Substitutions in a minibinder against a viral capsid protein

Target, the capsid protein (or one domain of it) from unclassified RNA viruses ShiM-2016: MSTFSSLVIGSNTFIPTAPGYYSLSTRGFSDPRNQIKISGGKFNAKTGRVTAAVSRLWETDVTVAGLPVRSAAEVAIIMTLGRGITATNADVLLSDLNTLLDPARLDQILQGGF

Starting binder: PSEEEEEEMLEDMLEMFRRVFSDIDEDTEEGRRKFEEARELIRENIREFSENGEPDAALIVIIIFLN

Predicted complex (target, then binder):
């Protein structure tokens, strides 16, 4: 059973389709995949760390030279948090990275900028 | 962070990657390649983290595949 009944992100709503799997609410049976996955935290007593992950998959069909091609983008965020690190601390780090990666800067980084 | 702790972190993070990333099919060459690329990336990030981070700090690894 998934923890969340739905995920609203921007103008998109993702609904649970299996434990930890969420699909865009408007997706039809034969449509490209458009989903979020969540793997809840696991505590490791040897390290004192909690490890968790989320992912976003976005597939789209495009036409290349008159032929259909399925293009895909997928990002996973994998986190391991030590003792004393709160969810608020992790959120600050993720927010900073999101702010860093505005479209113009991301384009420069993808071209090899550093 | 000891070498043993780094391996524990790697194993935990790879388990999570396997659970959330799509098309990690060990029965295919592409799936195995995808997994091995993730393993190397995560290992490199853990090593860098161990050199520069505090023992209880957060490590966040972001993996993107574009097809």
């Amino acid at each position: 059973m998934s923890t969340f009944s739905s995920l609203v992100i921007g103008s998109n709503t993702f609904i649970p389709t299996a434990p930890g799997y969420y699909s865009l609410s408007t997706r039809g049976f034969s449509d490209p995949r458009n989903q979020i996955k969540i793997s809840g935290g696991k505590f490791n007593a040897k390290t004192g760390r909690v490890t968790a992950a989320v992912s976003r998959l976005w597939e789209t069909d495009v036409t290349v030279a008159g032929l259909p091609v399925r293009s895909a983008a997928e990002v996973a965020i994998i986190m391991t948090l030590g003792r004393g690190i709160t969810a608020t601390n992790a959120d600050v780090l993720l927010s900073d990275l999101n702010t860093l990666l505005d479209p113009a800067r991301l384009d420069q980084i993808l071209q090899g900028g550093f | 962070p000891s070498e043993e702790e780094e391996e524990e972190m790697l194993e935990d993070m790879l388990e999570m990657f396997r659970r959330v990333f799509s098309d990690i099919d060990e029965d295919t060459e592409e799936g195995r390649r995808k997994f091995e690329e993730a393993r190397e990336l995560i290992r490199e990030n853990i090593r860098e983290f161990s050199e520069n981070g505090e023992p209880d700090a957060a490590l966040i690894v972001i993996i993107i595949f574009l097809n």

All structures and binding effects here are computed, not measured.

1. The first variant carries D23->W and I64->R. Binder loop residue D23 forms a salt bridge with target R33, and strand residue I64 packs against target V75. Computed binding goes down. W23 reaches target Y21, L57 and E74, and R64 still meets V75, but the salt bridge is gone and binder S22 loses its hydrogen bonds to target K37 and E74. These polar losses may outweigh the new packing.

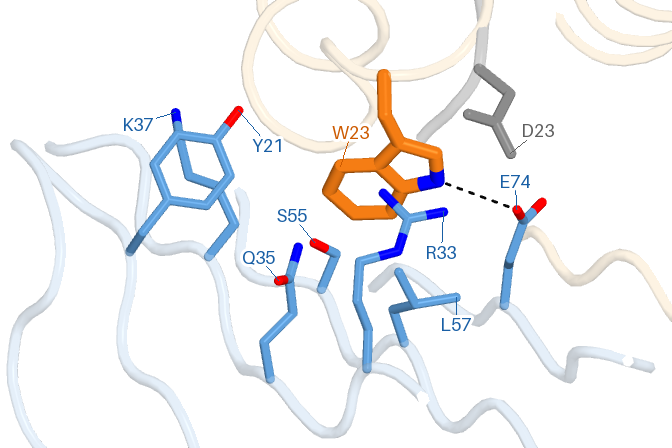
D23->W near target Y21, R33, L57 and E74, with the old side chain gray, the new one orange and target residues blue. Here and below, any dashes link polar atoms that lie close in one sampled model; the text counts only contacts that most of the models share.

2. M16->A, S22->P and I64->A come together. M16, in the first helix, lies against target K42, T51 and A52; S22 bonds to target K37 and E74; I64 covers target V75. The variant is predicted to destabilize the complex. A16 only grazes the target, while A64 keeps its contact. P22 rests on target Y21 and K37 but lacks serine's hydroxyl and backbone NH, a plausible cost.

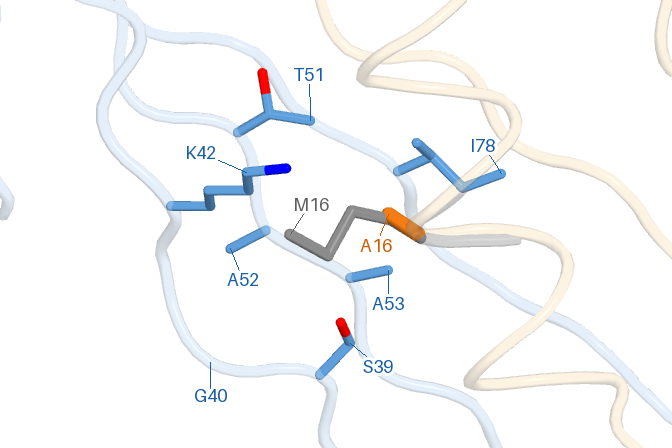
M16->A beside target K42, T51 and A52.

3. The substitutions are M9->Y, A57->S and L59->F. M9 touches target R49, the A57 backbone bonds to that arginine, and L59 pairs with target T80. Computed binding falls sharply. No reliable pose emerges, so crowding by the two aromatic rings is only a guess.

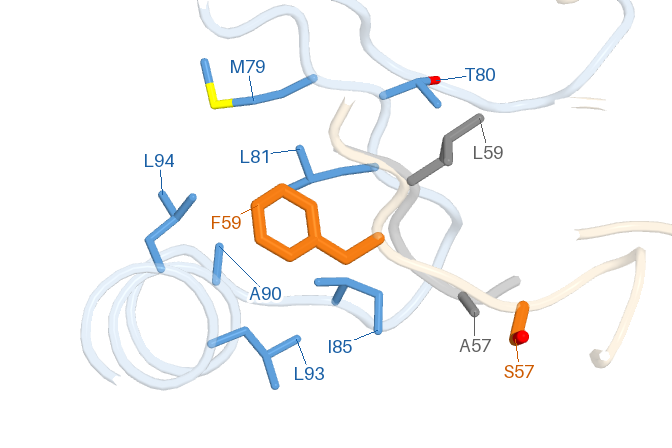
L59->F and A57->S near target T80, L81 and I85.

4. M16->Y, S22->Y and L59->Q alter the residues facing target K42/T51/A52, K37/E74 and T80, respectively. Strong destabilization is predicted. The binder cannot be placed with confidence, leaving the cause unresolved.

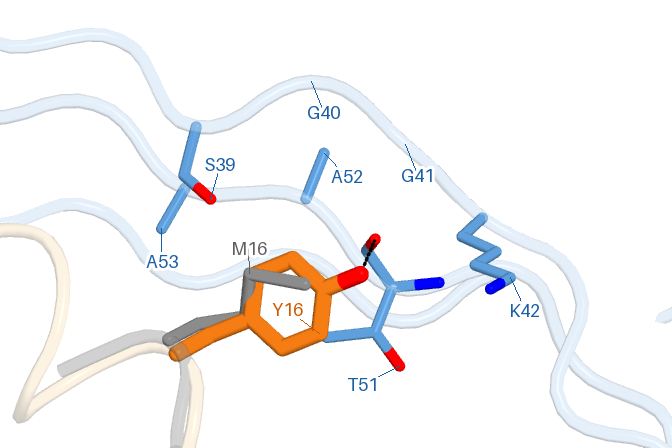
M16->Y near target S39, K42 and T51.

5. M16->A is paired with I60->F. M16 packs against target K42, T51 and A52, and strand residue I60 against target M79, L93 and L94. Computed binding goes up, and this becomes the parent sequence. F60 keeps those hydrophobic partners and adds target I77. A16 makes little contact, while binder V20 gains target I38. The ring probably fills the nonpolar patch better, though neither substitution is tested alone.

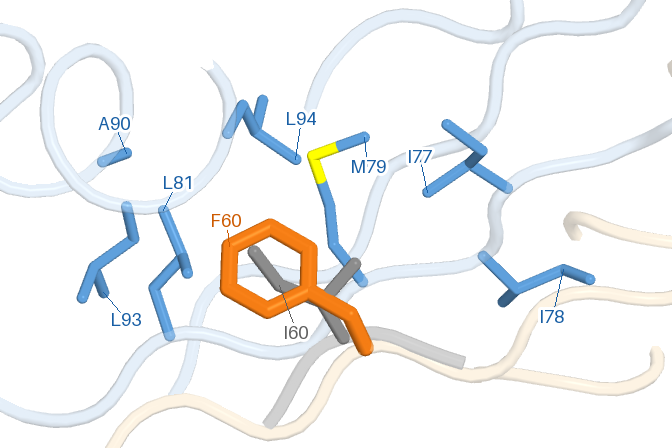
I60->F among target I77, M79, L93 and L94.

6. Next come M13->V, A57->Y and V61->Y. M13 lies on target I78 and T80, while the backbones of A57 and V61 bond to target R49 and I78. The complex is predicted to be far less stable. Its pose is uncertain; the tyrosines may be too bulky this close to the target strand.

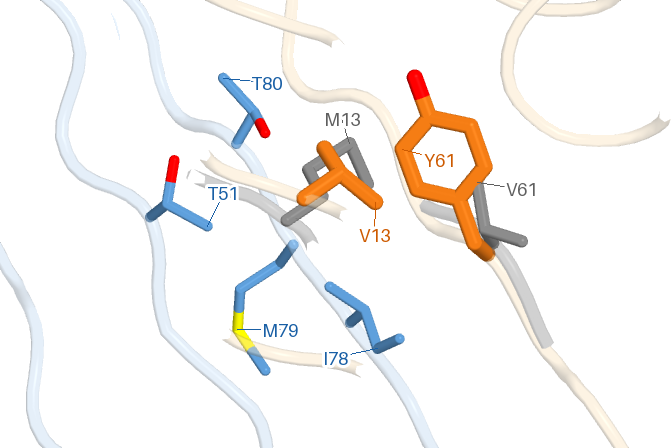
M13->V and V61->Y near target T51, I78 and T80.

7. This variant combines E8->W and F65->Y. E8 hydrogen-bonds to target N44, forms a salt bridge with K46 and touches T47; F65 pairs with target E74. Computed binding goes down. W8 retains only the packing on K46 and T47, and Y65 keeps the strand pairing. Binder V20 and S22 lose backbone bonds to target K37 and E74, but other contacts form, so no single cause stands out.

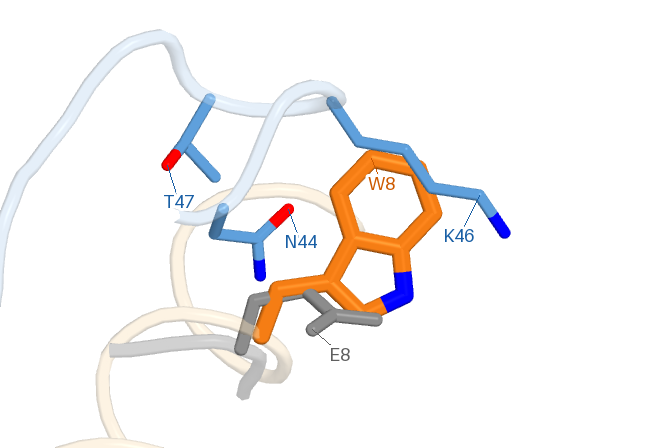
E8->W beside target N44, K46 and T47.

8. D12->K, F49->L and A58->V are introduced. D12 contacts target N44 and T51, binder F49 leans on target R49, and A58 just brushes target R49, T80, L81 and L93. A large drop in binding is predicted, with no dependable pose. K12 may be repelled by the target's nearby lysines.

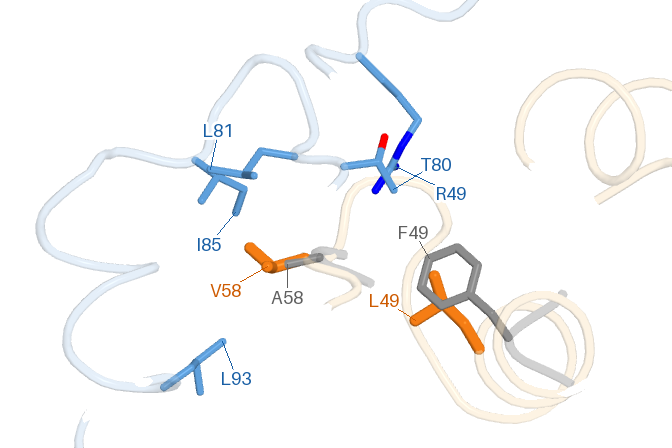
A58->V and F49->L near target R49, T80 and L81.

9. The variant contains M9->A, E15->N and D23->E. M9 touches target R49, while E15 and D23 form salt bridges with target K42 and R33. Computed binding goes down steeply. A9 and N15 make no lasting contact. E23 gains a backbone bond to target E74 but brings two negative charges together. Losing three contacts and adding repulsion could explain the drop.

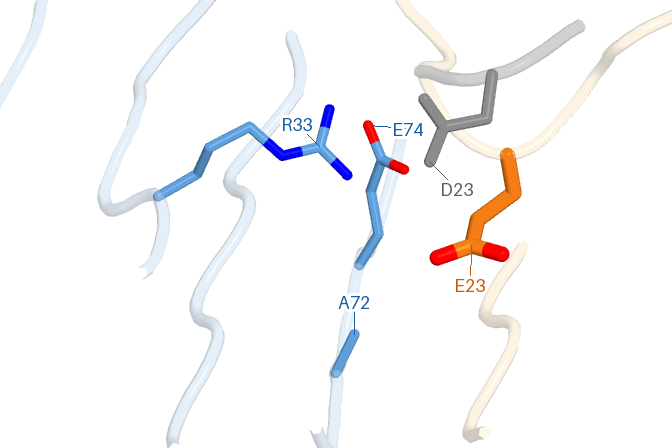
D23->E near target R33 and E74.

10. E8->K, R19->F and F65->L change residues that meet target N44/K46/T47, S39 and E74, respectively. This is predicted to destabilize the complex greatly. F19 spreads over target G20, Y21, I38 and S39, and L65 preserves the strand pairing. However, K8 puts a positive charge beside target K46, and binder V20 loses several contacts; both may contribute.

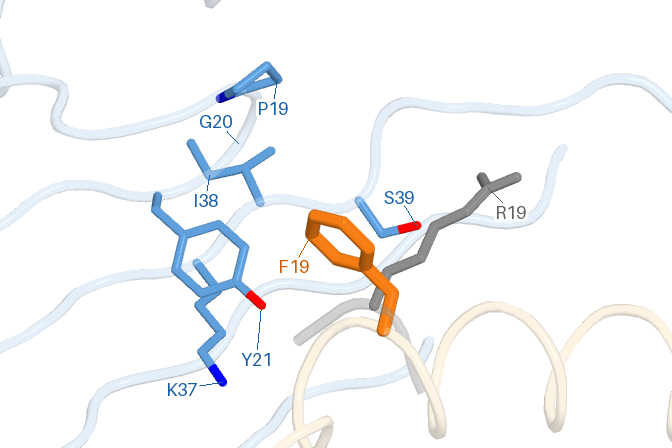
R19->F near target G20, Y21, I38 and S39.

11. The substitutions are E15->W, F21->A and D56->N. E15 forms a salt bridge with target K42, F21 packs against target E74 and A76, and D56 skims target R49, G82, R83 and I85. The variant is predicted to stabilize the complex and becomes the parent sequence. W15 lies against K42, while A21 and N56 make little contact. Binder K34 gains a salt bridge to E74, and binder I62 reaches target I77. Tryptophan may suit the lysine's long side chain, and removing F21 may open access to E74.

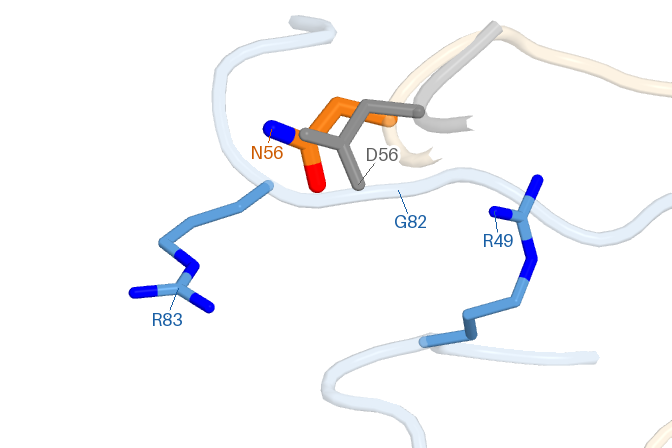
D56->N near target R49, G82 and R83.

12. W15->P accompanies L66->Q and N67->H. W15 rests on target K42, L66 on target A73, and N67 bonds to target S71 and A72. Computed binding is much weaker. Q66 bonds to S71, and H67 to A72 and target E74, but P15 loses contact. Proline probably distorts the helix, consistent with binder E8 and M13 also losing contacts.

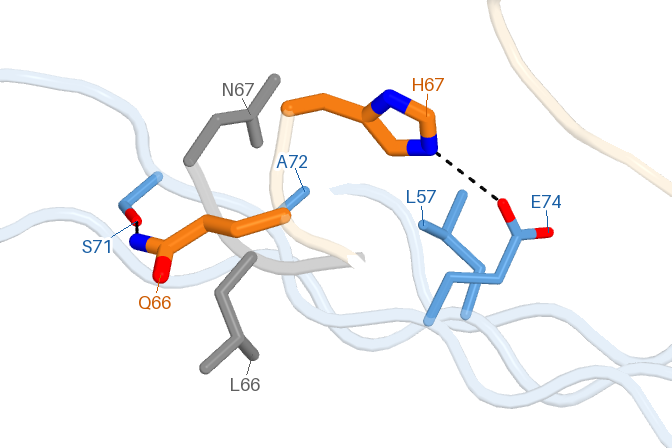
N67->H and L66->Q near target S71, A72 and E74, with the old binder overlaid on the new pose.

13. This variant has D12->E, R19->K and A57->N. D12 contacts target K42, N44 and T51, R19 hydrogen-bonds to target S39, and the A57 backbone bonds to target R49. Destabilization is predicted. N57 adds contacts with target G82, R83 and I85, but E12 lacks the K42 salt bridge and K19 the S39 hydrogen bond. Side-chain geometry seems to matter here even when charge is conserved.

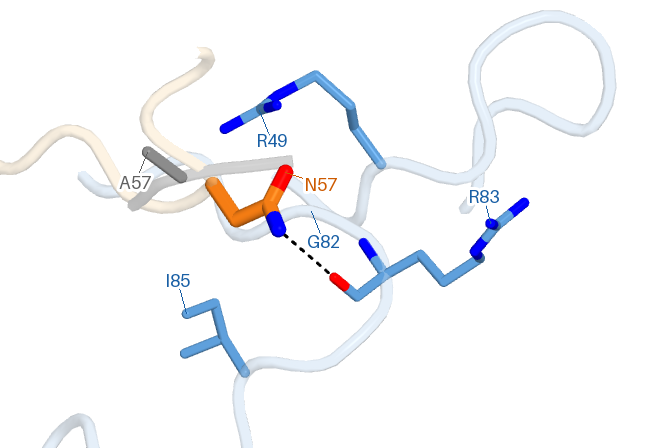
A57->N near target R49, G82, R83 and I85.

14. E8->W is tried with N56->E and A57->G. E8 contacts target N44, K46 and T47, N56 lies loosely by target R83, and A57 bonds to target R49. Computed binding goes up, giving a new parent sequence. W8 packs against K46 and T47, E56 bonds to the R83 backbone, and G57 keeps R49 while pairing with target G82. Binder A58 gains target I85. Since W8 also appears in the unfavorable variant 7, a closer-fitting loop is the likelier, though unproven, explanation.

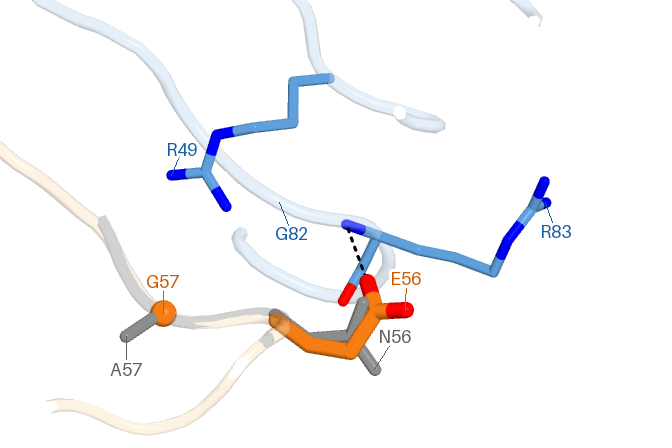
A57->G and N56->E beside target R49, G82 and R83.

15. S22->P is combined with E51->R and E54->P. S22 bonds to target K37 and E74, while neither glutamate has a stable target contact. The complex is predicted to be strongly destabilized. R51 and P54 remain unengaged, P22 merely packs against E74, and binder K34 loses its salt bridge there. As in variant 2, the missing serine bonds probably matter, though P54 could also strain its loop.

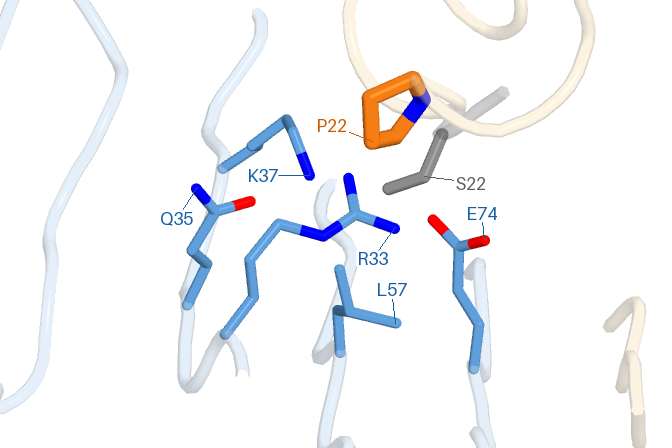
S22->P near target K37 and E74.

16. The substitutions are E5->F, A21->M and F65->Y. E5 grazes target T47, A21 grazes target K37 and E74, and F65 pairs with and packs against E74. Computed binding is essentially unchanged, so the parent sequence stays. F5 gains packing on T47 and target R49, and M21 on E74. Y65 keeps only its backbone pairing, and binder I62 loses target I77. Gains and losses may cancel.

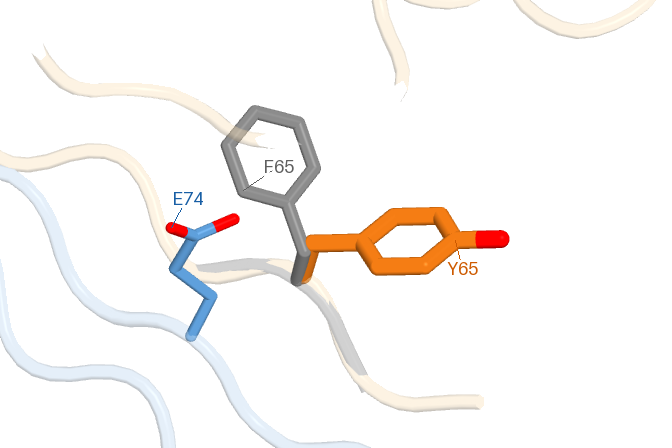
F65->Y beside target E74.

Variant 14 is the best overall, with a confidently modelled interface and much better computed binding than the start. It carries E8->W, E15->W, M16->A, F21->A, D56->E, A57->G and I60->F.

Final binder: PSEEEEEWMLEDMLWAFRRVASDIDEDTEEGRRKFEEARELIRENIREFSENGEPEGALFVIIIFLN

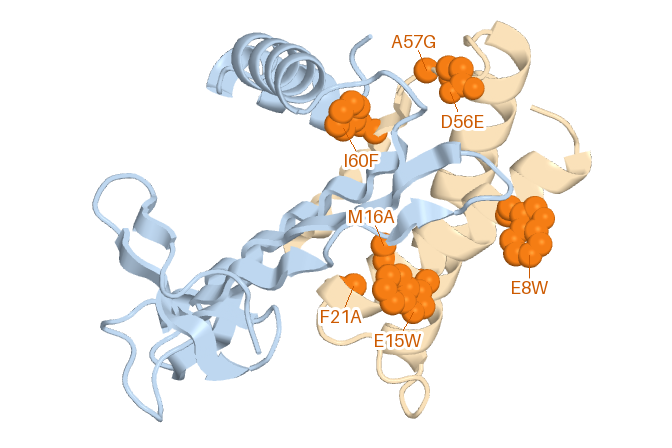
The final complex, with the target pale blue, the binder pale orange and side chains that differ from the start as orange spheres.

The predictions favor a binder whose strand, through residues 59, 61, 63, 65 and 67, pairs with target T80, I78, A76, E74 and A72. They favor an aromatic residue at binder position 60 against target M79, L81, A90, L93 and L94. Before the strand, an acidic residue at 56 and glycine at 57 appear to suit target R83, G82 and R49.

On the binder's first helix, nonpolar M9, M13, F17 and V20 cover the target sheet. D12 and R19 supply polar bonds to target K42, N44 and S39, and tryptophans at 8 and 15 can rest on target K46 and K42. Small residues suffice at 16 and 21. Binder S22, D23 and K34 complement target K37, R33 and E74.

Although every substitution is tested in combination, the predictions argue against lysine at binder 8 or 12, proline at 15 or 22, replacing D23 or L59, and tyrosine at 57 or 61.